Designing a minibinder against an Arc family DNA-binding protein

R76, a positively charged residue among exposed helical leucines, marked the binding site on this Arc family DNA-binding protein from the Stutzerimonas stutzeri group. The starting design, an 83-residue minibinder, met it with E44 and laid its second and third helices across the surrounding surface. All structures and outcomes here were computed by a structure prediction model, and none was measured experimentally.

Target sequence: MTSFPSALAEQAVTARVATSPVAVQTVYNSRTADKFIVRVEPTVLAEVKRLAQAQGRSVNAELIAAVLDGLNGHLRSQTLLAILKAHNGSEADRILAGVPVLHVATRAKRQFVMRLPANVRQQIEDIAGVGSMNGWVAGKVVAWVNTQRQCEALLCASMLSRITE

Starting binder: MSEEEQEEIREEIEEDYEEFLEKLKNLDLSDDEKEDIFEVIDYERKFLYRILDKADGKLSKENIKLMAEKLKESRKIFIKILQ

Each trial mutated the best design so far and was compared with it.

Trial 1. L29R replaced a binder loop leucine that lay against target P117. It was predicted to diminish binding greatly. The arginine hydrogen-bonded to target N119, but binder D32 and E33 lost contact with target R115. A new positive charge near R115 may have disturbed that pairing.

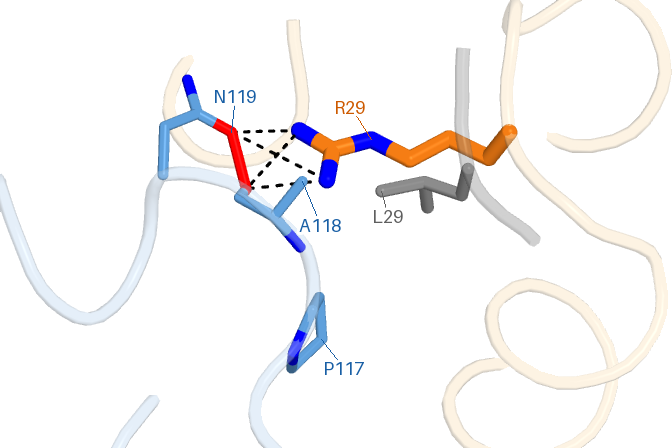
L29R near target P117 and N119, with the old side chain gray, the new one orange and target residues blue. The close-ups each come from a single predicted structure, whose polar contacts are dashed; the text goes by what most predictions agree on, which may be fewer bonds.

Trial 2. Y43H, A55V and Q83L changed a helix 2 tyrosine touching target Q55, a loop alanine without steady contact, and the terminal residue, whose backbone bonded to target N119. The set was predicted to be harmless but was not kept. H43 hydrogen-bonded to Q55, V55 grazed target H87, and L83 retained the backbone bond, which needs no particular side chain.

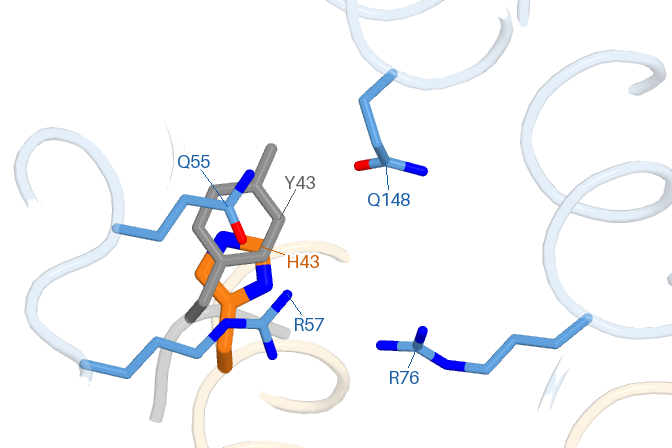
Y43H with target Q55 and R57.

Trial 3. F47N removed a helix 2 ring that rested on target L80 and L84. The design ranked worse. Asparagine hardly reached L80, and binder I51 lost target I83. A small polar side chain probably left this hydrophobic patch poorly covered.

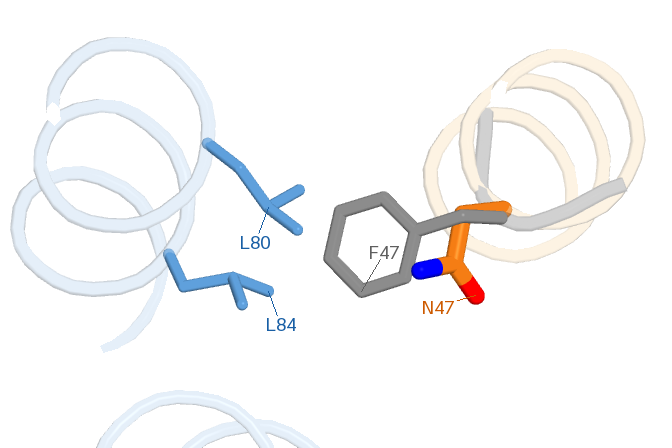
F47N with target L80 and L84.

Trial 4. V40W, Y43Q and I77P altered binder residues that touched target A61 and A65, Q55, and N72, respectively. The combination was computed to be highly unfavorable. The model could not place the binder reliably, leaving no contacts to interpret. Tryptophan may have crowded the interface, or proline distorted helix 3, but neither was tested alone.

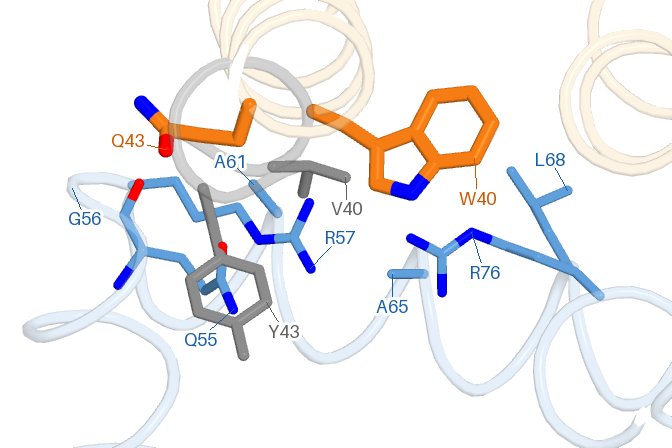
V40W and Y43Q with target Q55, R57, A61 and A65.

Trial 5. I77F enlarged a helix 3 residue that touched target N72. It was predicted to boost binding and was carried forward. The ring kept N72 and also reached target L71, probably burying more hydrophobic surface.

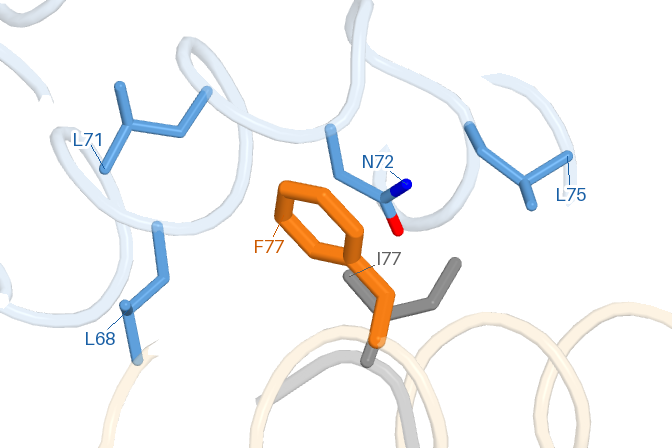
I77F with target L71 and N72.

Trial 6. A55N, R75W and F78D changed a loop alanine at the edge of target H87, a helix 3 arginine close to the like-charged target R76, and a phenylalanine against target L68 and R76. This design ranked better and became the best design so far. D78 formed a salt bridge with R76 while still touching L68, W75 only brushed R76, and N55 stayed peripheral. Binder K54 and K58 also gained hydrogen bonds to target H87 and S161. Trading repulsion for attraction around R76 plausibly helped, although no single mutation could be credited.

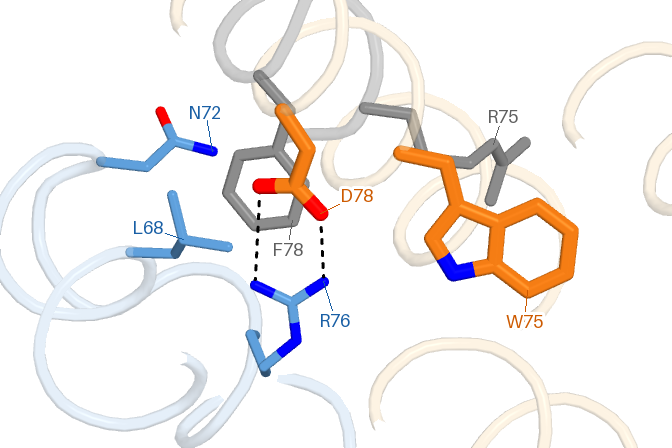
F78D and R75W with target L68, N72 and R76.

Trial 7. I81K put a charge in helix 3 where isoleucine touched target V120 and Q123. Predicted binding was essentially unchanged, and the mutation was not kept. The binder shifted, and K81 hydrogen-bonded to Q123 but left V120. Polar contact may have offset the lost hydrophobic contact.

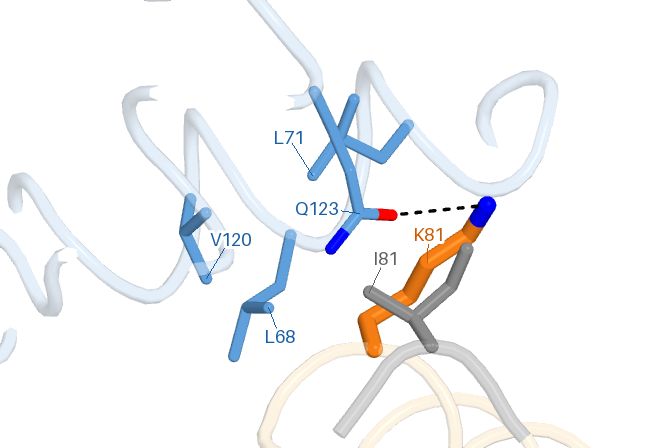
I81K with target V120 and Q123.

Trial 8. D56K reversed the charge of a binder loop residue with no steady target contact. It was computed to be neutral and was set aside. The lysine found no lasting partner either, which probably explained the indifference.

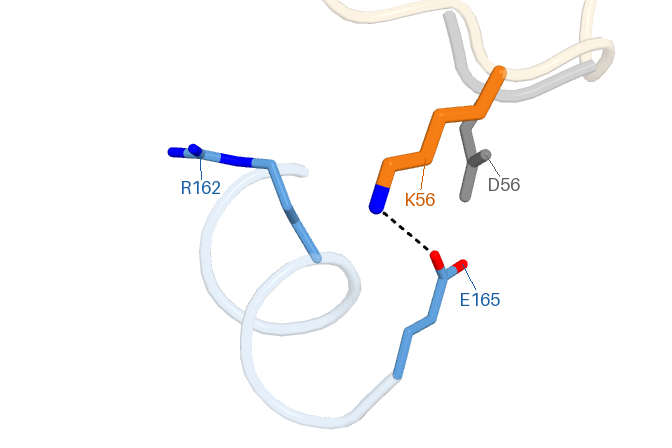
D56K near target R162 and E165.

Trial 9. E44D shortened the helix 2 acid paired with target R76, K54L replaced a lysine touching target H87 and M159, and I81K again changed the residue against target V120 and Q123. The design ranked about the same and was not adopted. D44 preserved the salt bridge, L54 lay against target M159 and R162, and K81 touched target L71 and Q123. Each apparently made a workable substitute.

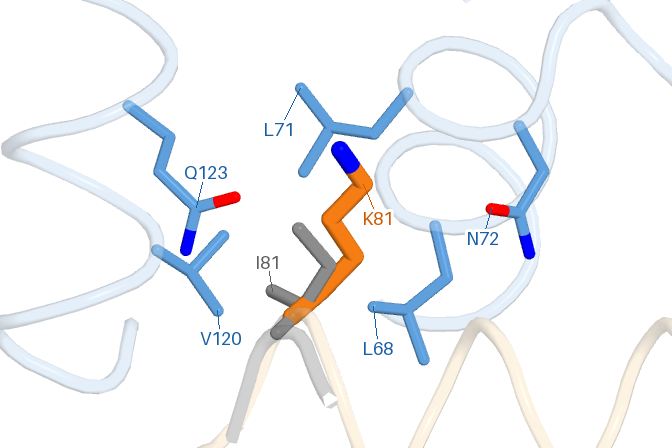
I81K with target L71, V120 and Q123.

Trial 10. K54L alone changed the helix 2 lysine that touched target M159 and bonded through its backbone to target H87. It was predicted to be harmless, without earning a place. Leucine lost that bond but contacted target S158, M159 and R162, suggesting that this edge required no positive charge.

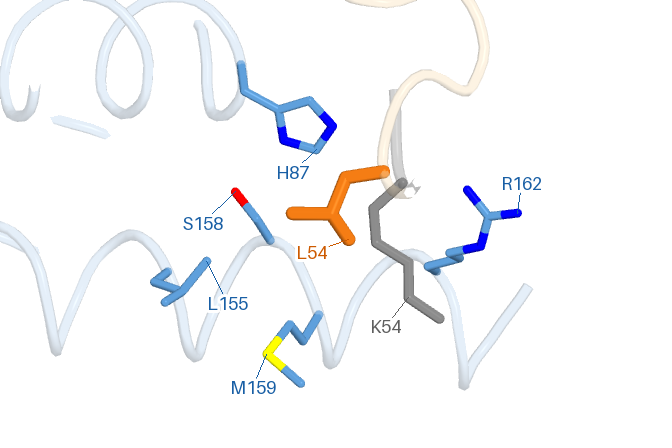
K54L with target H87, S158, M159 and R162.

Trial 11. D56K, I81K and Q83S changed the binder's unpaired loop aspartate, its isoleucine against target V120 and Q123, and its terminal residue at target N119. The ranking hardly moved, so none was retained. K56 now formed a salt bridge with target E165, K81 bonded to Q123, and S83 kept the backbone bond. The contacts did not explain why the new bridge brought no gain.

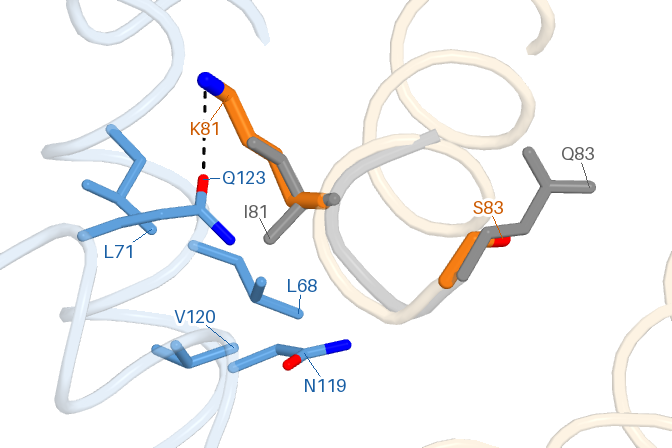
I81K and Q83S with target N119, V120 and Q123.

Trial 12. E44D alone shortened the binder glutamate that lay along target R76 and paired with its charge. The mutation was computed to be neutral and was dropped. Aspartate made less close contact but kept the salt bridge, so charge seemed to matter more than length.

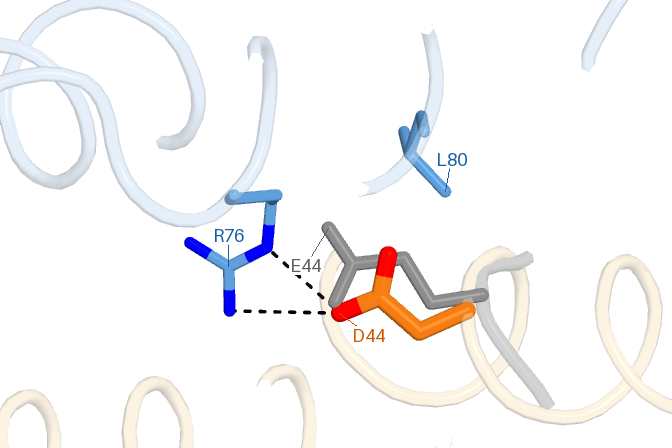
E44D with target R76 and L80.

Trial 13. L71M changed the binder's helix 3 leucine against target T79 and L80. It was predicted to be harmless, and the best design so far stood. Methionine touched the same residues, as might be expected of a similarly sized hydrophobic side chain.

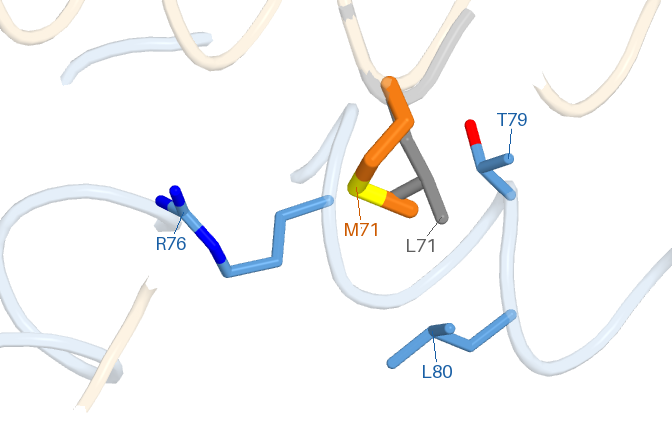
Binder L71M with target T79 and L80.

Trial 14. E33D shortened a helix 2 glutamate touching target R115 and P117 near the like-charged target D34. With it came K54L, at target H87 and M159, and I81K, at target V120 and Q123. The design ranked level and was not kept. D33 gained a salt bridge with R115 but remained near D34, perhaps limiting the benefit. L54 again met M159, and K81 bonded to Q123.

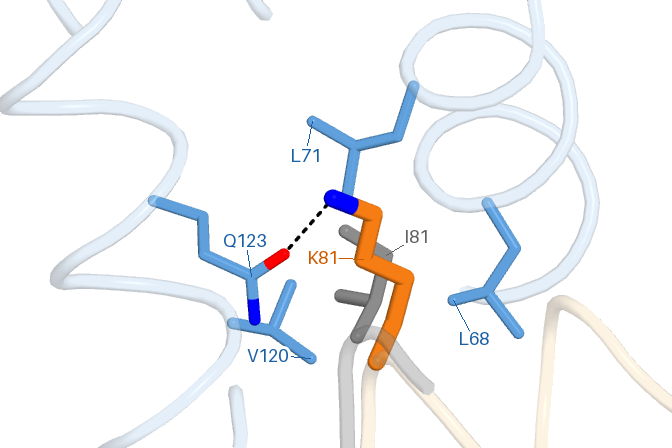
I81K with target L71, V120 and Q123.

Trial 15. V40Y, M67F and F77D changed binder residues touching target A61 and A65, I83, and L71 and N72, respectively. Together they were predicted to be harmful. The binder shifted, with Y40 reaching target L68 and R76, F67 moving to target L80, and D77 making only faint contacts. Binder F47 and I51 lost target L84 and I83. Added bulk or the missing ring at 77 could have been responsible.

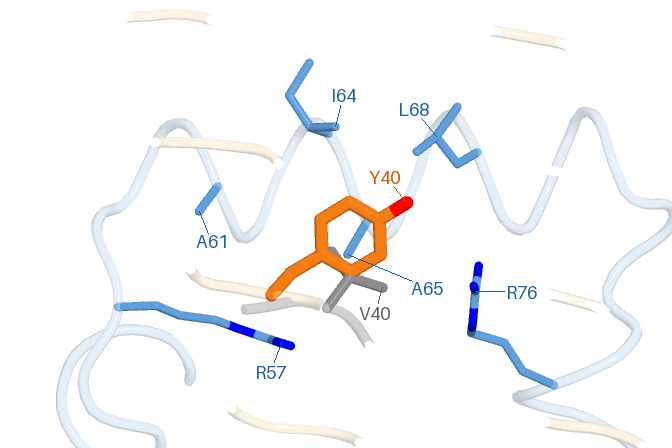
V40Y with target R57, A65, L68 and R76.

Trial 16. E33D, Y49L and Q83S changed the binder glutamate beside target R115, P117 and D34, a helix 2 tyrosine without steady contact, and the terminal residue at target N119. The set was computed to be neutral and was not adopted. D33 paired with R115, L49 stayed out of the interface, and S83 kept the backbone bond. The contacts left the lack of gain unexplained.

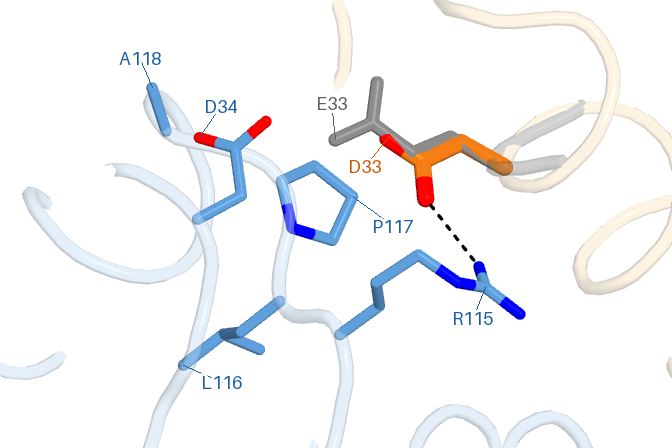
E33D with target D34, R115 and P117.

The best design overall came from trial 6 and carried A55N, R75W, I77F and F78D. It ranked far better than the start, with a confidently predicted interface.

Final binder: MSEEEQEEIREEIEEDYEEFLEKLKNLDLSDDEKEDIFEVIDYERKFLYRILDKNDGKLSKENIKLMAEKLKESWKFDIKILQ

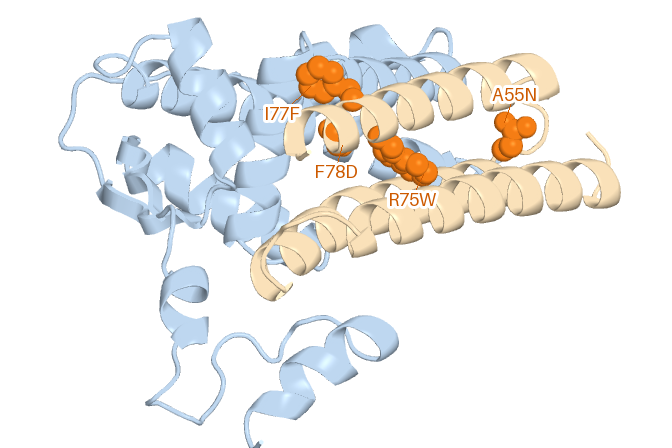
The final complex, with the target pale blue, the binder pale orange and the side chains that differ from the start as orange spheres.

The predictions favored hydrophobic cover for the target's helices: F47 over target L80, I83 and L84, F77 against target L71 and N72, and leucine or methionine at binder 71. They also favored acids facing the target's arginines, with either acid at binder 44 and, less certainly, D78 beside R76. Binder D36 and E39 supplied polar contacts to target R115, N60 and S58, though neither was varied. Binder positions 54, 56, 81 and 83 tolerated changes without predicted gain. The predictions argued against arginine at 29 and a small polar residue at 47 and, from combined mutations only, against large rings at 40 and proline or aspartate at 77.